# Side-chain swaps in a minibinder against Mytilus C-type lectin 3

A tyrosine on one of the target's helices, with a valine and a phenylalanine nearby, marked the site on Mytilus C-type lectin 3 that this 67-residue minibinder faced. Every structure and every change in binding described here was computed, and none was checked by measurement.

Target sequence: MSIATYSISLLVLSTLSVSLCQAGCPYTFKLHGDYCYRIFSKVRASWFEAKTYCNVAGGDLATIESKEEELYIESELRKEHGNVSAGTPENYWLDGSDILTEGEWRWMSEEGESRLITGYTRWAPGQPDNAGTQEHCLEIRYTFGVLWNDYQCQVQQNFICKSSNGFETGIIG

Starting binder: QDLLDILLAIFAAIFRILDDIREQVEKDDSKSDGSGDKAKEFTEFVENIEKQIEEIFKAIVKALQNQ

This is the structural model for those sequences.
């Protein structure tokens, strides 16, 4: 068994290892920090449909849990839409809802585990207001300055998906 | 504009047709007692089809990731 034969075998194993390490984010999702994100602006969905569509794409509706996360999402939305002052209203579903208990806003886990939104928030002034008593889902209103609003869950809108990287940061890389 | 957008649009069209059918059957069942078992079986059949379609599209998306 020659040294060249062992070298070729080690190269093949290395190549397979590199290929496995590149499977961090679902197709077309972008890695940022510990999470992968995908903005969907070409497929409109109700809030309920968007949860299913994110699951098909490899994630769930996005949560926003820190200022750093908010700034990243905001920058990606500005790349999508630019600095339009009064252009087309582009609104995005997030994972927040108070459908279980009115006035208690929660990030809604796919597996039925929900948790109160108690940390970072970015509600527009006066929101949530539950206008017409049927606004139970959390959206970003781009024209509000990328601020949070409650809205009717059945309205078909854009949406943002988020996924874990499959492993904690550093395990894949 | 990319392939994932197109696949999700196709998925959405199929899923909405199935959801409309299931919702209509559930509404009719809530107004009638005599067809409850048949409506429940049909709803479960539609839900099973929806799950299969969801798994097919997940598999397609996964295959694209491995390209």
């Amino acid at each position: 068994m020659s040294i060249a034969t062992y070298s070729i075998s080690l190269l093949v194993l290395s190549t397979l290892s590199v290929s496995l390490c590149q499977a961090g984010c679902p197709y077309t999702f972008k890695l940022h920090g510990d999470y992968c994100y995908r903005i969907f602006s070409k497929v409109r969905a109700s809030w309920f449909e968007a949860k299913t569509y994110c699951n098909v794409a490899g994630g769930d509706l996005a949560t926003i849990e820190s200022k750093e996360e908010e700034l990243y999402i905001e920058s990606e939305l500005r790349k999508e839409h630019g600095n339009v002052s009064a252009g087309t209203p582009e609104n995005y579903w997030l994972d927040g809802s108070d459908i279980l208990t009115e006035g208690e806003w929660r990030w809604m886990s796919e597996e039925g585990e929900s948790r109160l939104i108690t940390g970072y928030t970015r509600w527009a002034p006066g929101q949530p207001d539950n206008a017409g008593t049927q606004e139970h889902c959390l959206e970003i209103r781009y024209t509000f300055g990328v601020l949070w609003n409650d809205y009717q869950c059945q309205v078909q809108q854009n949406f943002i998906c988020k996924s874990s990287n499959g492993f904690e940061t550093g395990i894949i890389g | 504009q990319d392939l994932l957008d197109i696949l999700l649009a196709i998925f959405a069209a199929i899923f909405r047709i199935l959801d409309d059918i299931r919702e209509q059957v559930e509404k009719d069942d809530s107004k009638s007692d005599g067809s409850g078992d048949k409506a429940k079986e049909f709803t479960e059949f539609v839900e099973n089809i929806e799950k299969q379609i969801e798994e097919i599209f997940k598999a397609i998306v996964k295959a694209l990731q491995n390209q």

That tyrosine was Tyr53. In the starting model, the binder's first helix lay against it and the target's Phe40 and Val56, while the second reached toward the target's Tyr27. Each round applied one or two swaps to the running best, at first the starting design.

1. D2A/F11L changed the binder's Asp2, which formed a salt bridge with the target's Arg38, and Phe11, which lay against the target's Thr52, Tyr53 and Val56. Modelling suggested much poorer binding. The variant had no reliable placement on the target. Losing either the charge pair or the broad ring could have been responsible.

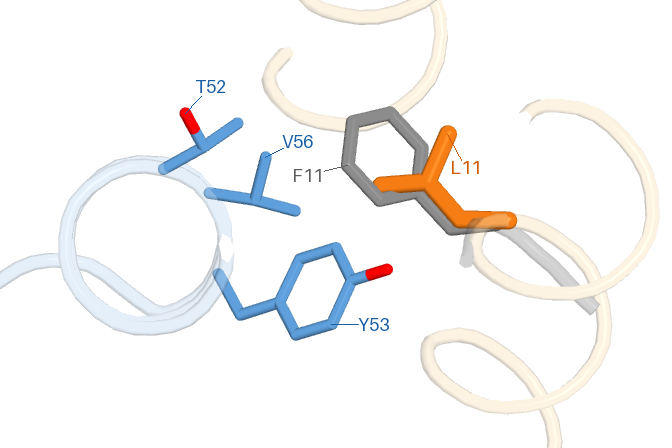
F11L beside the target's Thr52, Tyr53 and Val56, with the old side chain gray, the new one orange and target residues blue. These views use one predicted model apiece and draw its polar contacts as dashes; only those that persist from model to model count as bonds in the text.

2. E50I replaced a glutamate on the binder's second helix that had no lasting contact with the target. Its predicted effect was to reduce binding sharply. No dependable bound arrangement emerged, a result the contacts did not explain.

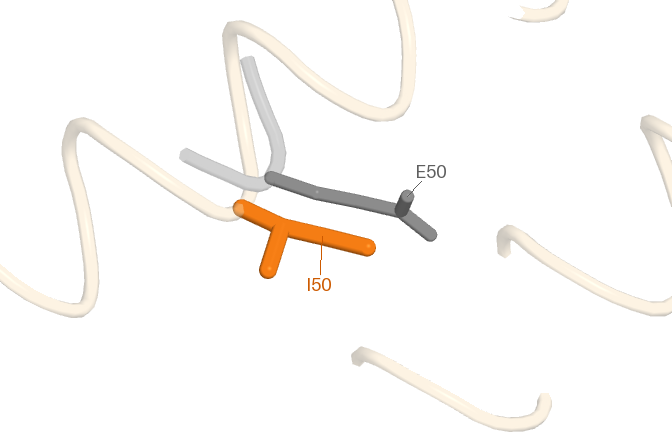
E50I, laid onto the earlier design's pose, with no target residue close enough to show.

3. D5Y/F15H altered the binder's Asp5, which paired with the target's Arg38 and leaned on Lys42, and Phe15, which grazed the target's Thr52. The pair was expected to weaken the complex greatly. Tyr5 met the target's Phe40, Lys42 and Val43 and hydrogen-bonded to the Ser41 backbone, while His15 made no regular contact. The lost salt bridge was a plausible cause, though neither swap was isolated.

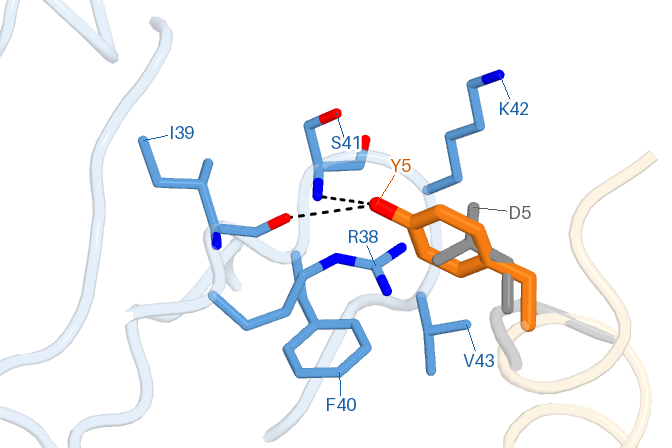
D5Y with target residues Arg38, Phe40, Ser41, Lys42 and Val43.

4. L4V shortened the binder's Leu4, which nestled among the target's Tyr27, Thr28, Phe40 and Ala57. In predicted binding, this made the binder inferior to the running best. Val4 kept Tyr27 and Phe40 but lost the other two, so it probably underfilled the space. Elsewhere, the binder's Asp19 came near the target's like-charged Glu49, which may have added to the cost.

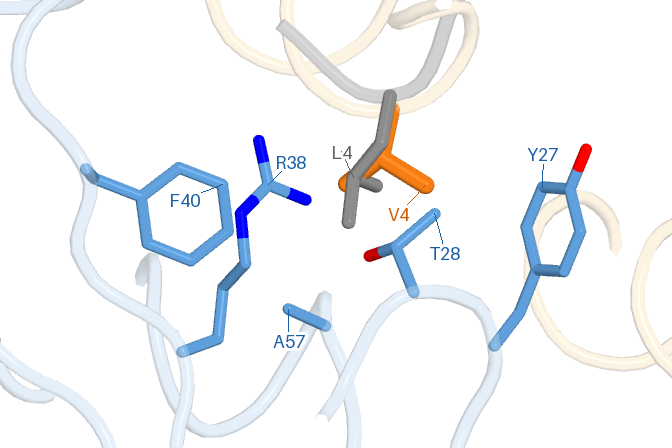
L4V with target residues Tyr27, Thr28, Phe40 and Ala57.

5. F57L/Q65L changed the binder's Phe57, which brushed the target's Val56, and Gln65, which rested on the target's Pro26 and Tyr27 and hydrogen-bonded to the Cys25 backbone. The variant was dropped, with far worse predicted binding. It could not be placed with confidence. A leucine side chain cannot make that hydrogen bond, but Phe57 may also have mattered by supporting the binder's fold.

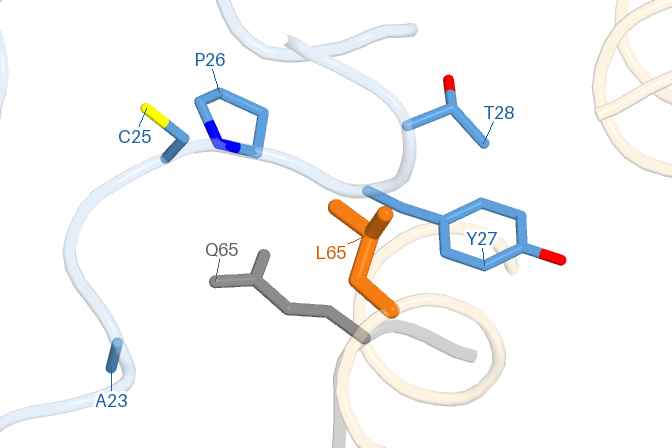
Q65L, laid onto the earlier design's pose, near the target's Cys25, Pro26 and Tyr27.

6. L3K/F57D put charges in place of the binder's Leu3 and Phe57, which only skimmed the target's Tyr27 and Val56, respectively. Computed affinity showed a steep decline from the running best. No convincing complex formed in the model. Charges are costly to bury, so either swap might have disturbed nonpolar packing, within the binder or at the interface.

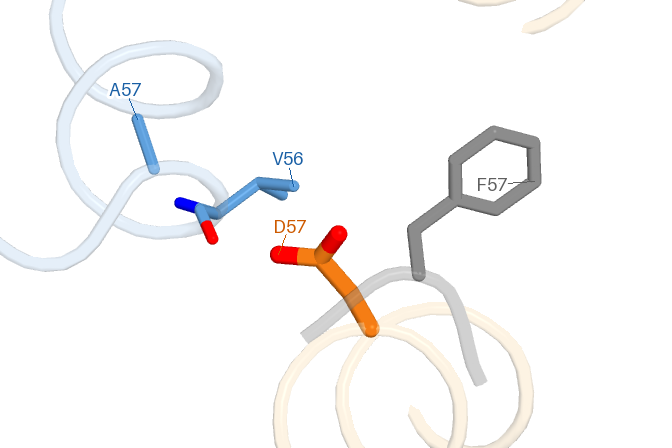
F57D, laid onto the earlier design's pose, near the target's Val56 and Ala57.

7. D5E/L64R lengthened the binder's Asp5, partner of the target's Arg38, and replaced Leu64, which sat against the target's Tyr27. The calculation suggested much poorer binding. The variant's position on the target was uncertain. Glutamate kept the charge but changed its reach, and arginine brought charge to a nonpolar contact, so either could have done the damage.

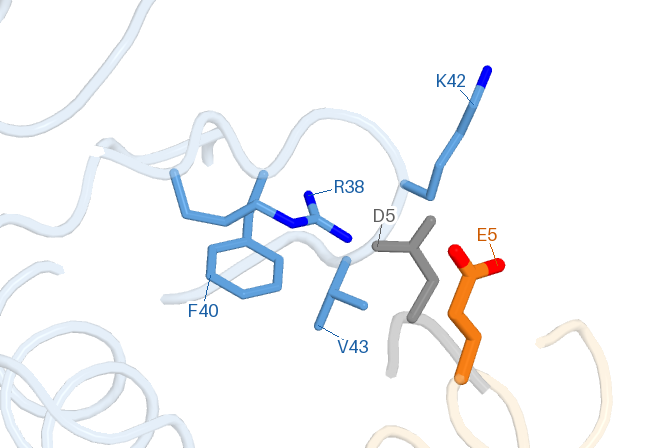
D5E, laid onto the earlier design's pose, near the target's Arg38 and Lys42.

8. L8I reshaped the binder's Leu8, which sat centrally against the target's Phe40, Tyr53 and Val56. Its predicted effect was to improve binding, and the variant became the running best. Ile8 kept all three partners and added the target's Val43. Isoleucine is the same size as leucine but branches nearer the backbone, which probably suited this hydrophobic patch better.

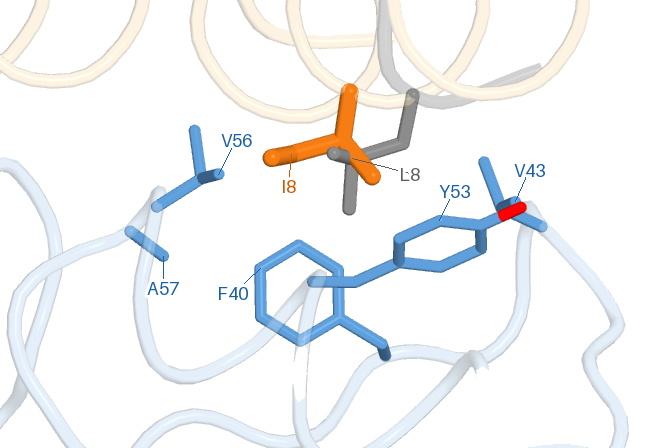
L8I with target residues Phe40, Val43, Tyr53 and Val56.

9. A59G removed the methyl group of the binder's Ala59, on the second helix and out of regular contact with the target. The swap was expected to leave the complex about as strong, and it was not kept. Gly59 found no partner either. Glycine tends to destabilize helices, but no clear cost appeared here.

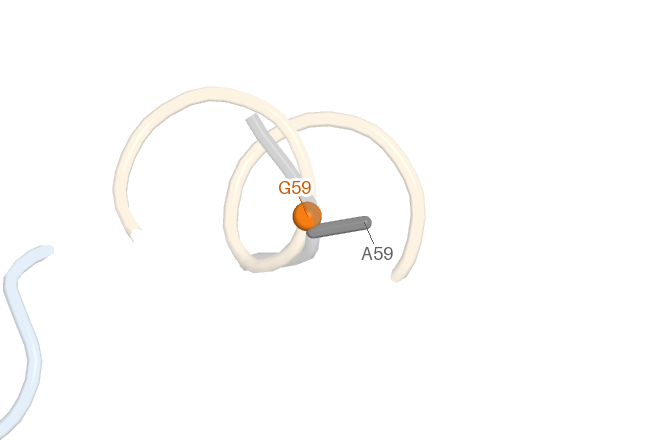
A59G, with no target residue close enough to show.

10. D5L replaced the binder's Asp5, which still paired with the target's Arg38 and touched Lys42. In predicted binding, this made the binder far inferior to the running best. Leu5 lay against the target's Phe40, Lys42 and Val43, but the salt bridge was gone and the binder's Ile8 lost Val43. As with tyrosine in round 3, extra packing apparently could not replace a short acid beside two basic residues.

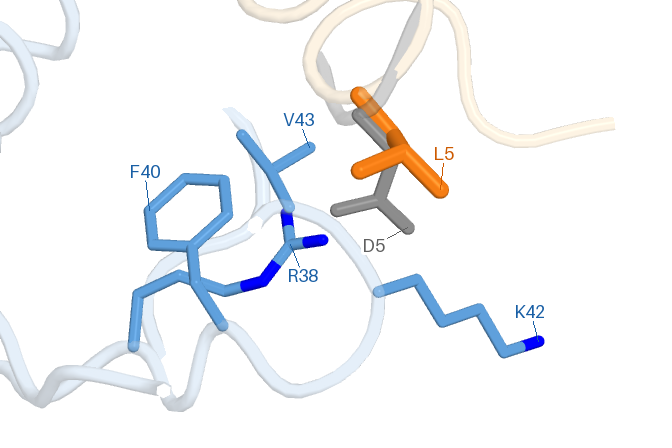
D5L with target residues Arg38, Phe40, Lys42 and Val43.

11. L4R put arginine in place of the binder's Leu4, amid the target's Tyr27, Thr28, Phe40 and Ala57. The variant was dropped, as it was predicted to bind much worse. It had no trustworthy placement. A long, positive side chain was probably a poor match for a largely nonpolar pocket bordered by the target's Arg38.

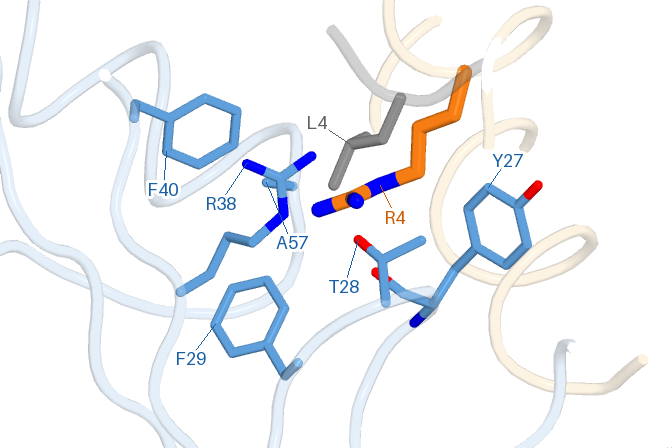
L4R, laid onto the earlier design's pose, near the target's Tyr27, Arg38, Phe40 and Ala57.

12. A9L enlarged the binder's Ala9, which just reached the target's Val43. Computed affinity showed no real departure from the running best, which stayed in place. Leu9 made fuller contact with Val43, but probably too near the rim of the interface to add much.

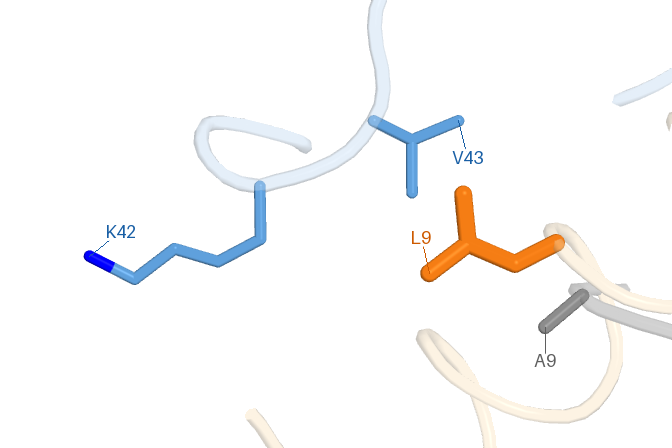
A9L with target residues Lys42 and Val43.

13. L64T changed the binder's Leu64, which lay against the ring of the target's Tyr27. Modelling suggested far poorer binding. Thr64 hardly reached the ring. This swap, made alone, pointed to a need for a sizeable nonpolar side chain here, consistent with the result for arginine in round 7.

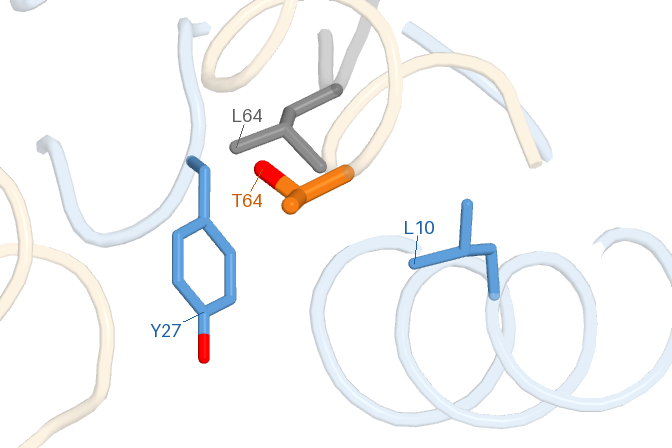
L64T with the target's Tyr27 and Leu10.

14. F11I/K58I replaced the binder's Phe11, spread across the target's Thr52, Tyr53 and Val56, and Lys58, which touched the target's Asn55 and Val56 and hydrogen-bonded to Asn55. The predicted effect was to reduce binding greatly. Ile11 kept only Tyr53 and Ile58 only Val56, while the binder's Asp5 lost the target's Lys42. Both shorter side chains covered less of the target's helix, and their shares of the loss could not be separated.

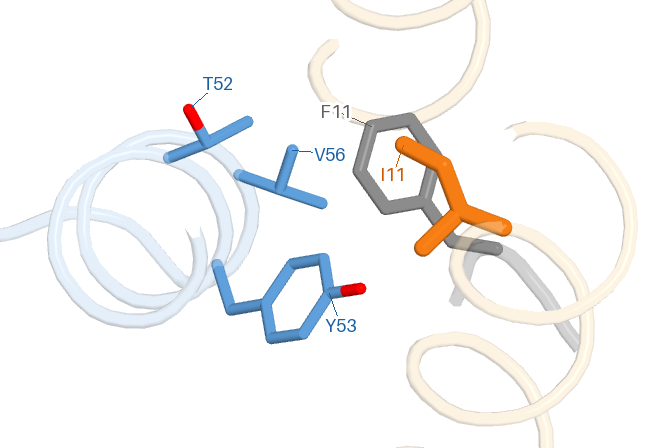
F11I with target residues Thr52, Tyr53 and Val56.

15. K27E/E54Q changed the binder's Lys27, which had no lasting target contact, and Glu54, which skimmed the target's Thr52, Asn55 and Val56. The pair was expected to leave the complex essentially unchanged, and it was not adopted. Glu27 stayed clear and Gln54 made the same light contacts, so charge seemed to matter little at these positions. The binder's Arg16 gained a hydrogen bond to the target's Tyr53, without evident benefit.

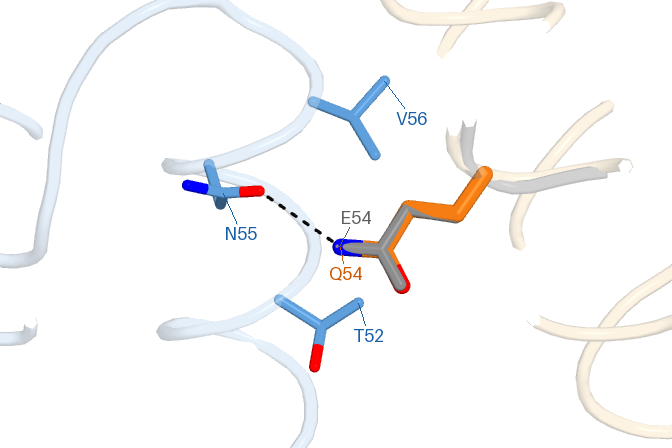
E54Q with target residues Thr52, Asn55 and Val56.

16. L4F placed an aromatic ring at the binder's Leu4, between the target's Tyr27, Thr28, Phe40 and Ala57. In modelled binding, this left the binder far behind the running best. No reliable bound arrangement was found. The ring was probably too bulky or rigid, and together with valine and arginine it suggested a pocket closely matched to leucine.

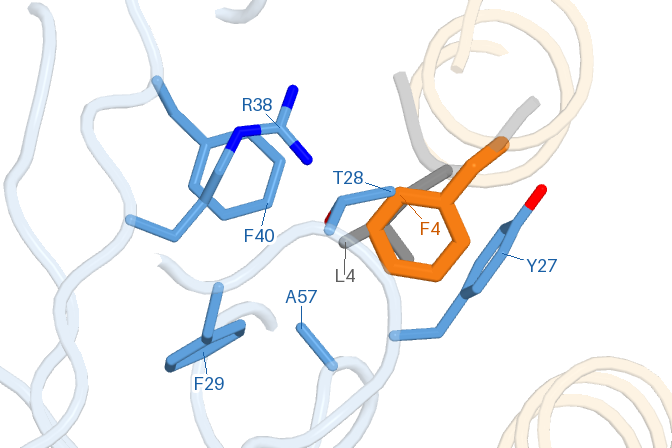
L4F with target residues Tyr27, Thr28, Phe40 and Ala57.

17. L3M/A9M put methionines at the binder's Leu3 and Ala9, which lightly touched the target's Tyr27 and Val43, respectively. The variant brought no real predicted gain or loss and was set aside. Both methionines settled more fully onto those partners, and the binder's Leu4 reached the target's Arg38. As in round 12, more contact at the rim seemed to be worth little.

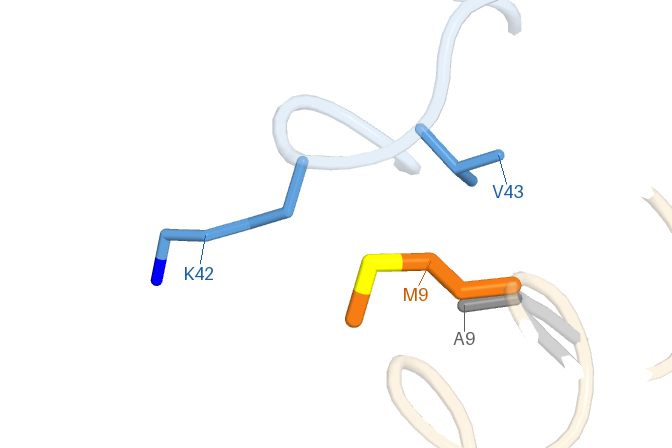
A9M with target residues Lys42 and Val43.

18. F11N exchanged the binder's Phe11, lying over the target's Thr52, Tyr53 and Val56, for a small polar residue. Computed affinity fell far below that of the running best. The variant could not be positioned reliably. This swap isolated position 11 and, in line with the leucine and isoleucine variants, suggested that the large ring was needed to cover this patch.

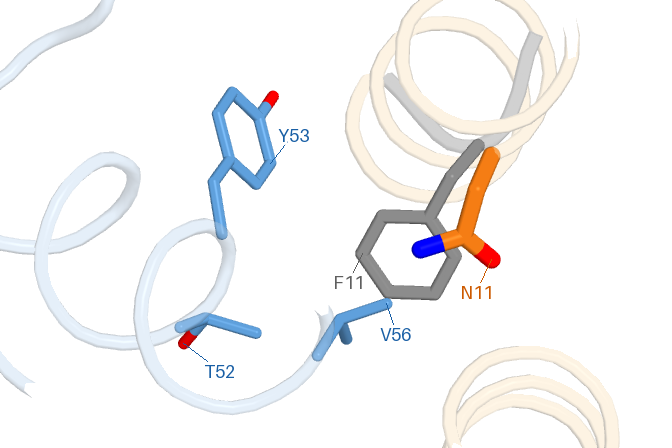
F11N, laid onto the earlier design's pose, near the target's Thr52, Tyr53 and Val56.

19. F15H/R22I changed the binder's Phe15 and Arg22, both on the first helix and neither in regular contact with the target in the running best. Modelling suggested better binding, and both swaps were carried forward. Neither new residue made a lasting target contact. The binder's Leu4 reached the target's Arg38, but it had also done so without benefit in round 17. The contacts therefore did not explain the gain, and neither swap could be credited alone.

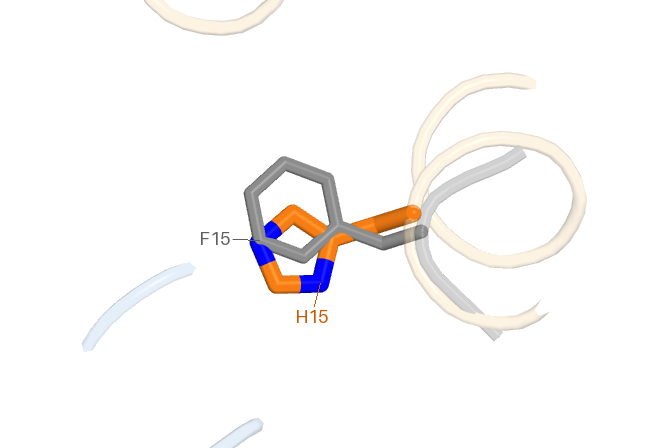
F15H, with no target residue close enough to show.

The best design overall carried L8I/F15H/R22I. It was predicted to bind far better than the starting design, with a confidently modelled interface.

Final binder: QDLLDILIAIFAAIHRILDDIIEQVEKDDSKSDGSGDKAKEFTEFVENIEKQIEEIFKAIVKALQNQ

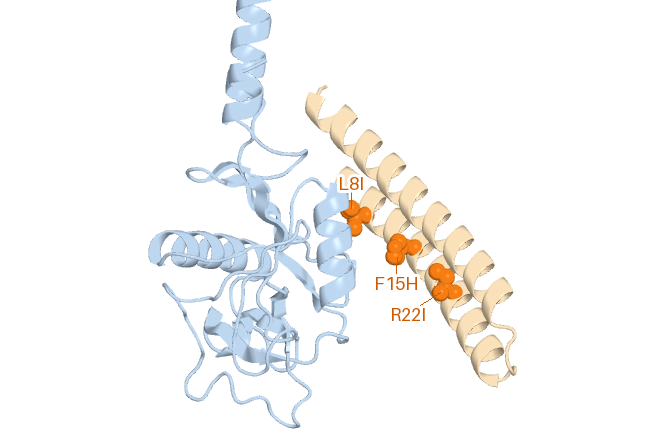
The final complex, with the target pale blue, the binder pale orange and the side chains that differ from the start as orange spheres.

For this target, the predictions favored closely fitted hydrophobic side chains on the binder: leucine at 4 between the target's Tyr27 and Phe40, isoleucine at 8 against Phe40, Val43, Tyr53 and Val56, phenylalanine at 11 over Thr52, Tyr53 and Val56, and leucine at 64 on Tyr27. They also favored aspartate at 5, facing the target's Arg38.

The binder's Asp2, Lys58 and Gln65 supplied further contacts, to the target's Arg38, Asn55 and Cys25 backbone, respectively. These and the binder's Phe57 seemed worth keeping, though they were changed only in pairs. The binder's Ala12, Val61 and Arg16, the last paired with the target's Glu49, also contributed contacts but were never varied.

The predictions argued against resizing or charging position 4, shrinking 11 or 64 or making them polar, and trading the acid at 5 for bulk. Extra packing at 3 and 9 offered little. Positions away from the target still called for care, since swaps there moved predicted binding in both directions.